# Substitutions in a minibinder against PTS fructose transporter subunit IIA

The target is subunit IIA of a fructose phosphotransferase system (PTS) transporter from Mycoplasmatota, or possibly one domain of that protein.

Target sequence: MTIHDLIHPGYIQLDLVAQTKMDVIDQMIDILHQHQAIDDIKGFKDDVLDRESISSTGIGFGIGIPHAKSTHVKIPSLIFAKSKEGVPFDSFDGKDAHLFFLIAMPEDGTNAHLKVLAMLSRKLMYEDYRQALFEAKTIEETLDLIYTMNY

The starting design is a 94-residue minibinder: NSELEKSKEKIKELIEKILKEGRVSEEDKEELLALAKDYLELAKGAKPSSEEEAKKLAGIVEALQVLAYVLEEAPDDEKAIRFNARKALYAINQ

Predicted structure:
């Protein structure tokens, strides 16, 4: 399983308009459902919110990474969205988040989600990479940048 | 459990040293990875006494699993190591 198996053109929202953390999560879950990656919107949302209740997934640097392992996930998926104006996300540094990665993994007895979290944290700690993602204007540019993440 | 708490304190002290220094020596990488793995093993046998304690444990476990993965797969990426160490420290201090 590689990054190419997790994220596809339809999984990218270049101009997310959201006012709250919940609105971000809702819109990204809707993308998963539209592509049949999950079978129960409410069930999966409950699992994401259960994970969020442990600690905020607003990791600073303008980044949010909501995630869950869930029995409702049929297709392991990574959703990307960005917000030009930013969204309050309860981030470590107290700042709004602008770049969002939602990780949806099945309950399959593996820790594959940890590999995705680690890979994201490696790349997203570099300001030039974050800026490139923020400035990308097309789905193809965005995917090219994301596909530079090795899994 | 006192073994788990002792392991947690060792990790906290090493991370605080790393973050204060702003660099991660090869010795620190090796020690941090070993301590993280020891904690994760001890955590398998833990029996948290409440839902609140279970959530705190789960947060530390996830943070240390990610940190261990970075230390093993990208040991020369000091920014990623320090960032994930800071996340683990945050989880420990909850």
């Amino acid at each position: 399983m590689t990054i190419h198996d997790l994220i596809h053109p339809g999984y990218i929202q270049l101009d997310l308009v959201a006012q709250t953390k919940m609105d971000v999560i809702d819109q990204m879950i809707d993308i998963l459902h539209q592509h049949q990656a999950i079978d129960d919107i409410k069930g999966f949302k409950d699992d994401v919110l259960d994970r969020e209740s442990i600690s905020s997934t607003g990791i600073g640097f303008g980044i949010g990474i909501p995630h869950a392992k869930s029995t409702h996930v049929k297709i392991p998926s990574l959703i990307f969205a960005k917000s030009k104006e930013g969204v309050p996300f309860d981030s470590f540094d107290g700042k709004d988040a602008h770049l969002f990665f939602l990780i949806a993994m099945p309950e399959d007895g593996t820790n594959a989600h940890l590999k995705v979290l680690a890979m994201l944290s490696r790349k997203l700690m570099y300001e030039d990479y974050r800026q490139a993602l923020f400035e990308a204007k097309t789905i193809e540019e965005t995917l090219d940048l994301i596909y530079t993440m090795n899994y | 459990n006192s073994e788990l708490e002792k392991s947690k304190e060792k990790i906290k002290e090493l991370i605080e040293k790393i973050l204060k220094e702003g660099r991660v020596s090869e010795e620190d990488k090796e020690e941090l990875l070993a301590l993280a793995k020891d904690y994760l093993e001890l955590a398998k046998g833990a029996k948290p006494s409440s839902e609140e304690e279970a959530k705190k444990l789960a947060g530390i476990v996830e943070a240390l699993q990610v940190l261990a993965y970075v230390l093993e797969e990208a040991p020369d990426d000091e920014k990623a190591i320090r960032f994930n160490a800071r996340k683990a420290l945050y989880a420990i201090n909850q």

The site spans two helical stretches of the target, one bearing Arg51, Ser53 and Ile54 and the other running from Leu114 to Met125. Target His67, on a strand, and loop residues including Ile59, Phe61, Phe92 and Tyr126 also contribute. The binder meets this surface with helices 3 and 4 and the loop between them.

All structures and changes in binding described here are computed, not measured. Each step makes substitutions in the baseline, the best binder design up to that point, and is judged against it.

## Step 1: p.Ala80Gly

The p.Ala80Gly substitution in binder helix 4 is predicted to strengthen binding. Ala80 packs against target Arg122, whereas Gly80 only grazes it, and binder Val70 now packs on that arginine. Removing the methyl group may let Arg122 settle closer to helix 3. Gly80 enters the baseline.

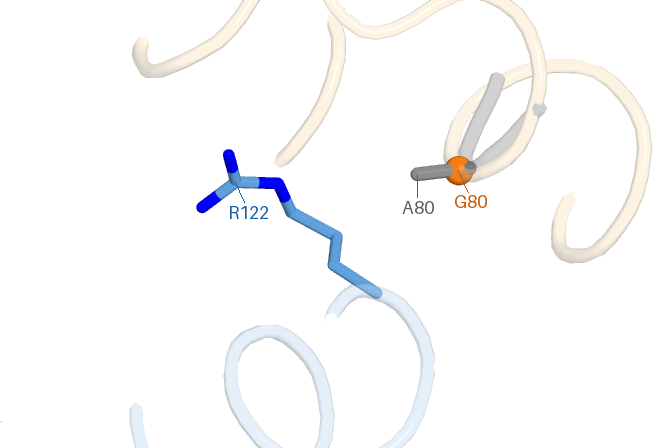
The p.Ala80Gly substitution beside target Arg122, with the old side chain in gray, the new one in orange and target residues in blue. In every panel, a dashed line is a polar contact in that particular model; the text goes by what most predictions agree on, which may be fewer bonds.

## Step 2: p.Glu62Leu and p.Gln65Asn

Built from the baseline, the p.Glu62Leu and p.Gln65Asn variant is predicted to be much the weaker binder. In helix 3, Glu62 forms a salt bridge with target Arg51 and a hydrogen bond to His67, while Gln65 packs on target Leu114. The variant has no reliable modelled pose. Leucine can make neither polar interaction and asparagine has less reach than glutamine, but their effects cannot be separated. Neither is kept.

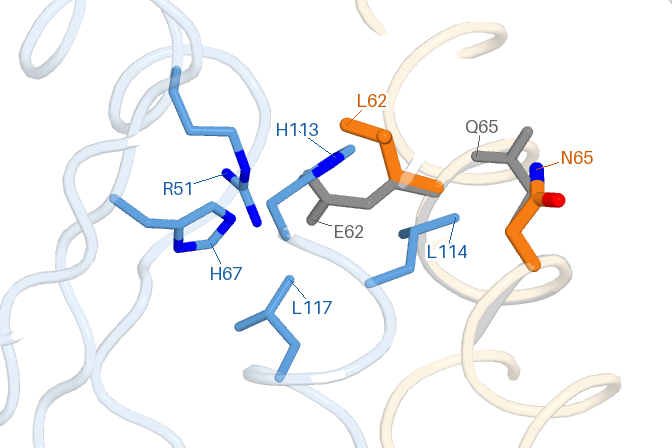
The p.Glu62Leu and p.Gln65Asn variant laid onto the earlier pose, with target Arg51, His67 and Leu114.

## Step 3: p.Phe83His

In the model, p.Phe83His makes the binder far less sticky toward the target. Phe83, in helix 4, lies against target Ile59, Phe61, Ser121 and Met125. Histidine keeps only Met125 of these and picks up Phe92, and binder Asn84 loses its hydrogen bond to target Ser121. The smaller, more polar ring probably suits this largely hydrophobic patch poorly. Phe83 stays.

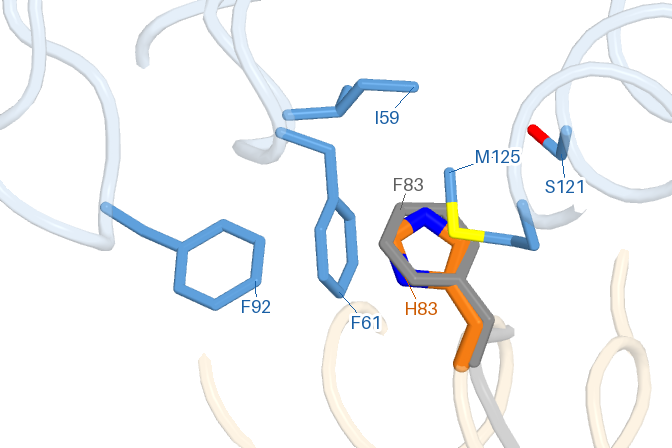
The p.Phe83His substitution among target Ile59, Phe61, Phe92, Ser121 and Met125.

## Step 4: p.Ala68Ile and p.Lys79Ile

After p.Ala68Ile and p.Lys79Ile, predicted binding is reduced. Position 68, in helix 3, makes no lasting target contact with either side chain. In helix 4, Lys79 packs on target Tyr126, and isoleucine adds Met125. These contacts do not explain the decline, and the pair is dropped.

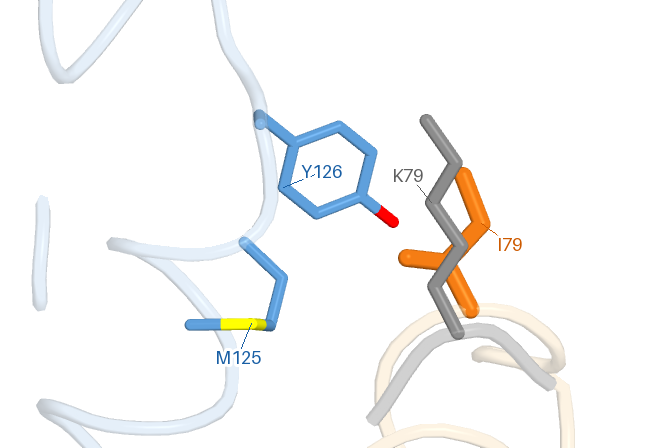
The p.Lys79Ile substitution with target Met125 and Tyr126.

## Step 5: p.Tyr69Glu and p.Lys87Glu

The p.Tyr69Glu and p.Lys87Glu variant underperforms the baseline in predicted binding. Like the tyrosine, Glu69 in helix 3 packs on target Lys115 and Ala118, and it adds a salt bridge to Lys115. In helix 4, Lys87 only brushes target Ile59 and Phe92, whereas Glu87 packs on Phe92. Placing carboxylates beside nonpolar surface may cost more than the salt bridge returns, though neither substitution is isolated. The baseline stands.

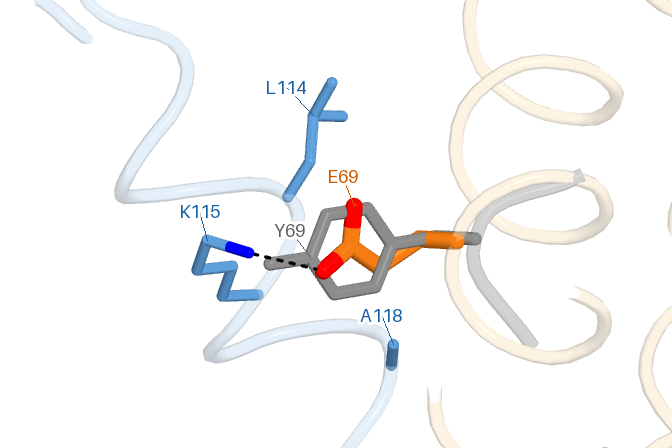
The p.Tyr69Glu substitution with target Leu114, Lys115 and Ala118.

## Step 6: p.Glu62Asn and p.Asn84Arg

Together, p.Glu62Asn and p.Asn84Arg are expected to weaken binding greatly, and no dependable pose emerges. The first removes the charge that pairs with target Arg51 and shortens the side chain that reaches His67. The second puts a long cationic residue where Asn84 hydrogen-bonds to target Ser121. Either could disrupt the interface, and both are discarded.

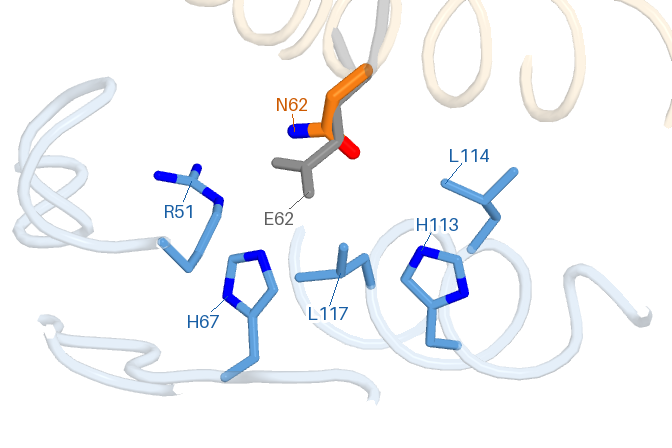
The p.Glu62Asn substitution, with the variant laid onto the earlier pose, near target Arg51, His67 and Leu117.

## Step 7: p.Phe83Val

The p.Phe83Val variant is computed to be a far weaker binder than the baseline. Valine retains target Met125 but loses Ile59, Phe61 and Ser121, and binder Lys55 loses its hydrogen bond to target Ser53. Since a small nonpolar residue fares badly, as histidine does, the patch appears to need both bulk and hydrophobicity. Phe83 is retained.

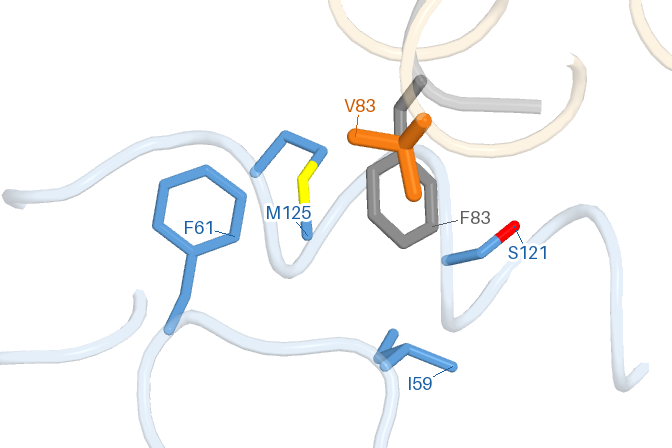
The p.Phe83Val substitution with target Ile59, Phe61, Ser121 and Met125.

## Step 8: p.Glu62Asn

On its own, p.Glu62Asn renders the modelled binder much less adherent. The glutamate's interactions with target Arg51 and His67 give way to a complex with no trustworthy pose. This substitution is thus enough to account for step 6, leaving the effect of Arg84 unknown. A short, neutral amide seems unable to replace the carboxylate, and Glu62 stays.

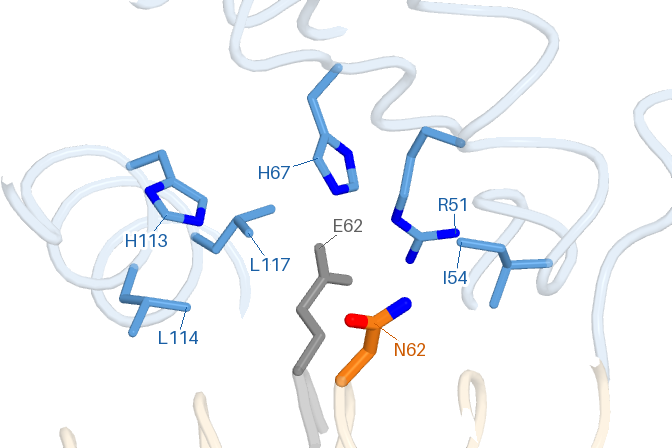
The p.Glu62Asn substitution near target Arg51, Ile54, His67 and Leu117.

## Step 9: p.Val66Lys and p.Val70Thr

Predicted binding after p.Val66Lys and p.Val70Thr is sharply reduced. In helix 3, Val66 packs on target Leu117 and Ala118, and Val70 on Ala118 and Arg122. The variant cannot be placed on the target with confidence. A charge and a hydroxyl group are plausibly costly in this close nonpolar packing, although their shares are unresolved. Both valines remain.

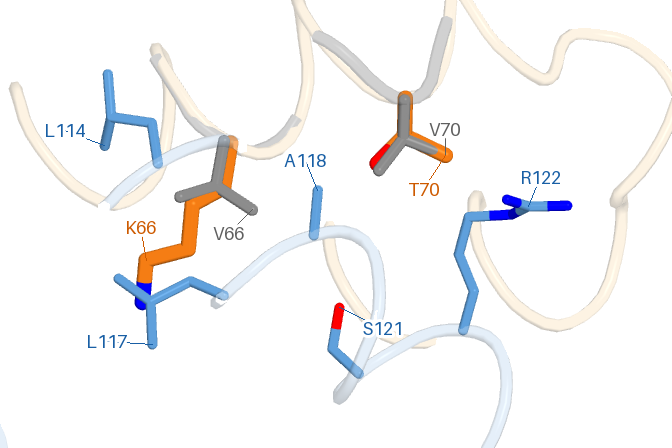
The p.Val66Lys and p.Val70Thr variant laid onto the earlier pose, with target Leu117, Ala118 and Arg122.

## Step 10: p.Lys55Ser

The p.Lys55Ser variant falls far short of the baseline in computed binding. Lys55, in helix 3, hydrogen-bonds to target Ser53 and packs on Ile54. Serine loses the bond and makes only glancing contact with Ile54. Length probably matters here, since lysine offers both a hydrocarbon stem for packing and a distant donor group. Lys55 is kept.

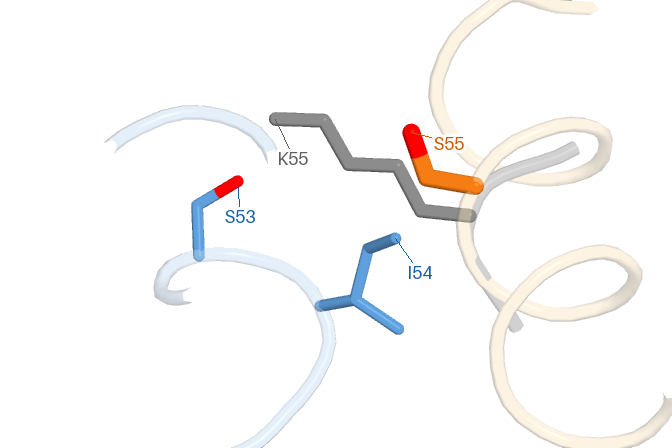
The p.Lys55Ser substitution with target Ser53 and Ile54.

## Step 11: p.Lys87Arg

The p.Lys87Arg substitution leaves predicted binding about as it is. Where lysine only skims target Ile59 and Phe92, arginine packs on Ile59 and hydrogen-bonds to the backbone of target Ser56. The added contacts bring no clear gain, perhaps because fixing a flexible, hydrated side chain has its own cost. The baseline keeps Lys87.

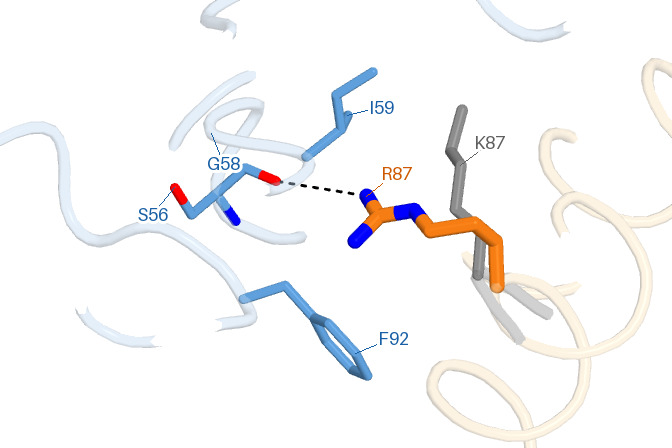
The p.Lys87Arg substitution with target Ser56, Gly58, Ile59 and Phe92.

## Step 12: p.Leu42Val and p.Tyr69Ile

The variant carrying p.Leu42Val and p.Tyr69Ile is predicted to be much the stronger binder. Position 42, in helix 2, has no persistent target contact before or after. Ile69 keeps the tyrosine's packing on target Lys115 and Ala118 and adds Leu114, while binder Glu73 gains a salt bridge to Lys115. The compact, branched side chain may fit this helix face better, though a contribution from Val42 cannot be excluded. Both join the baseline.

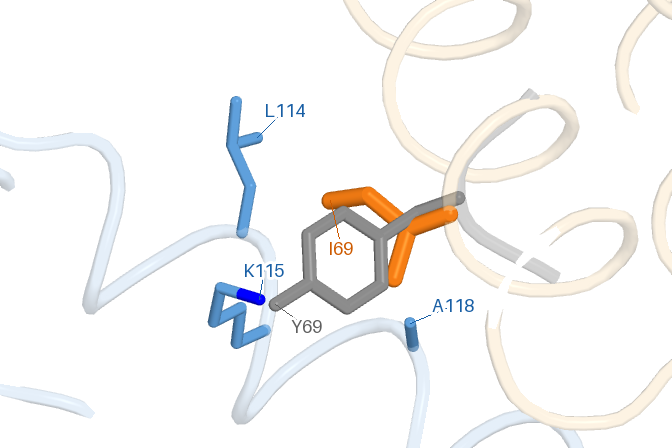
The p.Tyr69Ile substitution with target Leu114, Lys115 and Ala118.

## Step 13: p.Glu62Asn and p.Lys79Ile

In the prediction, p.Glu62Asn and p.Lys79Ile leave the binder far less sticky, with no credible pose. In this baseline, Glu62 packs on target Leu117 as well as engaging Arg51 and His67, and Lys79 packs on target Met125 and Tyr126. Given step 8, Asn62 is the likely cause. Neither substitution is carried forward.

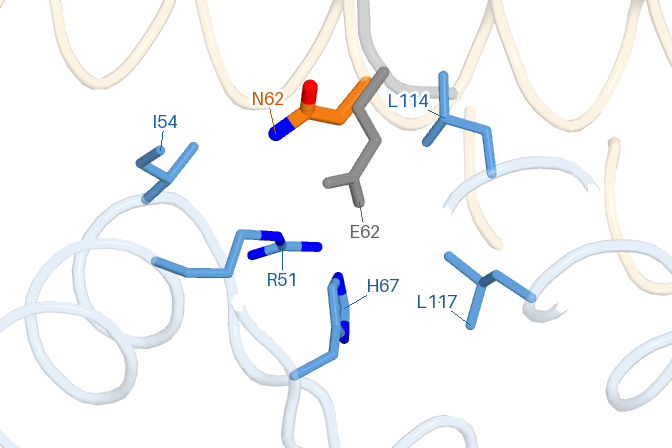
The p.Glu62Asn substitution near target Arg51, His67, Leu114 and Leu117.

## Step 14: p.Ser25Thr and p.Ala91Glu

Following p.Ser25Thr and p.Ala91Glu, predicted binding is improved. Loop position 25 has no steady contact with the target as either residue. Ala91, in helix 4, also has none, but glutamate reaches far enough to hydrogen-bond to target Ser55. That bond is a plausible source of the gain, although Glu91 is not tested alone. Both substitutions enter the baseline.

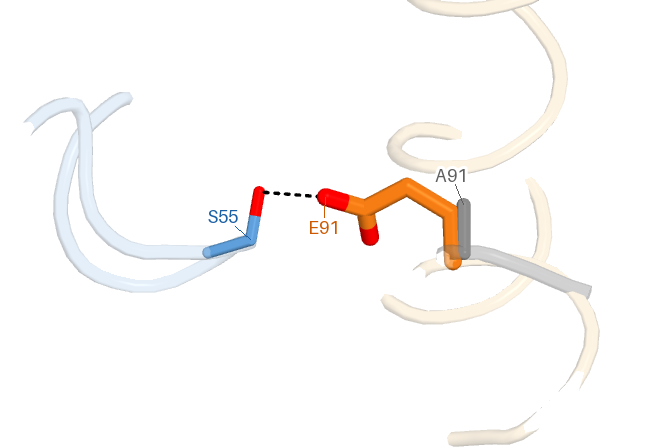
The p.Ala91Glu substitution with target Ser55.

## Step 15: p.Lys79Trp and p.Tyr90Met

The p.Lys79Trp and p.Tyr90Met variant trails the baseline in modelled binding. Trp79 keeps the lysine's contact with target Tyr126, packs on Met125 and hydrogen-bonds to that residue's backbone. Met90, in helix 4, packs on target Phe92 as tyrosine does. Losing the ring-to-ring contact may outweigh any gain at position 79, but the contacts do not settle this. The pair is dropped.

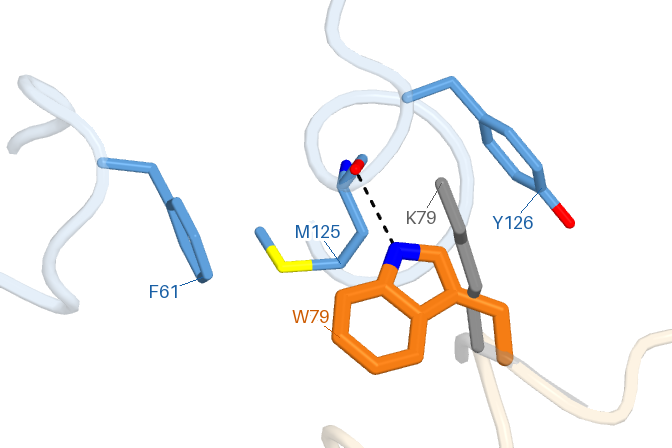
The p.Lys79Trp substitution with target Phe61, Met125 and Tyr126.

## Step 16: p.Ala58Val and p.Glu62Asp

The combination of p.Ala58Val and p.Glu62Asp is predicted to weaken binding severely, and the pose becomes uncertain. Ala58, in helix 3, packs on target Ile54, where a branched side chain could crowd the interface. Aspartate preserves the charge of Glu62 but has less reach toward target Arg51 and His67. The baseline is unchanged.

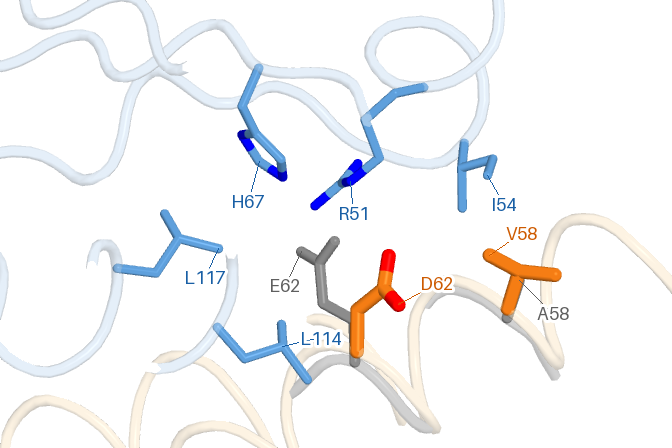
The p.Ala58Val and p.Glu62Asp substitutions with target Arg51, Ile54 and His67.

## Step 17: p.Lys79Ile

The p.Lys79Ile variant is computed to be neither clearly stronger nor weaker than the baseline. Isoleucine again adds target Met125 to the lysine's contact with Tyr126, without evident benefit. This hints that Ala68's replacement is behind the decline in step 4, although the baselines differ. Lys79 stays.

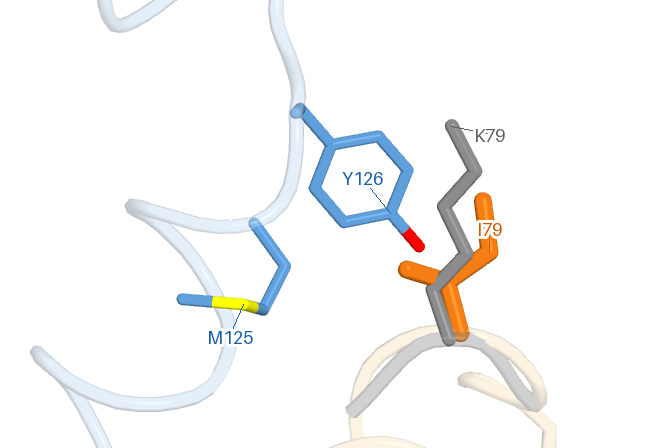
The p.Lys79Ile substitution beside target Met125 and Tyr126.

## Step 18: p.Glu62Asp

Alone, p.Glu62Asp makes the binder less adherent in the model. Aspartate keeps the salt bridge to target Arg51 but loses the His67 hydrogen bond and the packing on Arg51 and Leu117. Binder Lys55 also stops packing on target Ser53. Charge appears to preserve the pose, while the full set of contacts needs glutamate's length. The decline is milder than in step 16, suggesting that Val58 adds to the loss there. Glu62 is retained.

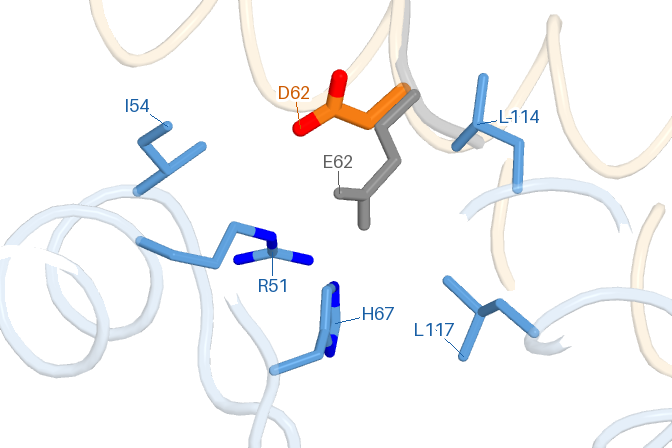
The p.Glu62Asp substitution with target Arg51, Ile54, His67 and Leu117.

## The final design

The best design is the baseline set at step 14, carrying p.Ser25Thr, p.Leu42Val, p.Tyr69Ile, p.Ala80Gly and p.Ala91Glu. It is predicted to bind far better than the starting design, and its interface is modelled with confidence.

Final sequence: NSELEKSKEKIKELIEKILKEGRVTEEDKEELLALAKDYLEVAKGAKPSSEEEAKKLAGIVEALQVLAIVLEEAPDDEKGIRFNARKALYEINQ

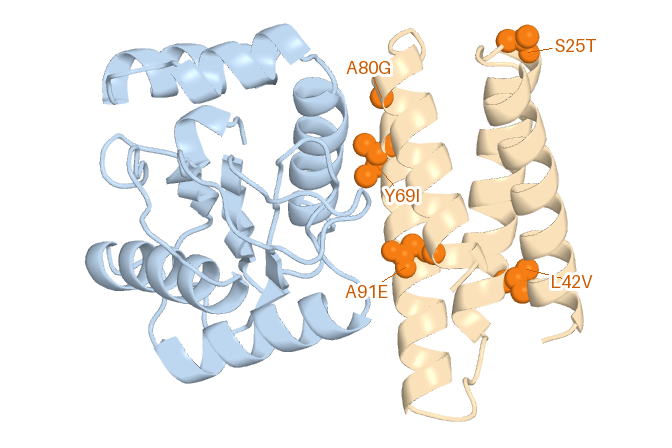
The final complex, with the target in pale blue, the binder in pale orange and side chains that differ from the start as orange spheres.

## What the target wants from a binder

The predictions favor glutamate at binder position 62, with the charge and length to engage both target Arg51 and His67. They also favor phenylalanine at 83, against target Ile59, Phe61 and Met125, and lysine at 55, reaching target Ser53 and Ile54. Every tested replacement of these residues lowers predicted binding.

Along the target helix from Leu114 to Arg122, the models prefer compact nonpolar binder residues, namely Val66, Ile69 and Val70, though the evidence comes from paired substitutions. Small residues appear to suit positions 80 and 58, facing target Arg122 and Ile54. Polar contacts complete the interface: binder Glu73 with target Lys115, Asp77 with Arg122 and Tyr126, Asn84 with Ser121, and Glu91 with Ser55. Binder Tyr90 packs on target Phe92.

The predictions argue against shortening the side chains at 55, 62 and 83, neutralizing 62, or making the valine face of helix 3 polar. Extra contacts at 79 and 87 bring no clear predicted gain, even though binder Lys87 ends up near the like charge of target Arg51, so a new contact should not be assumed to improve a design.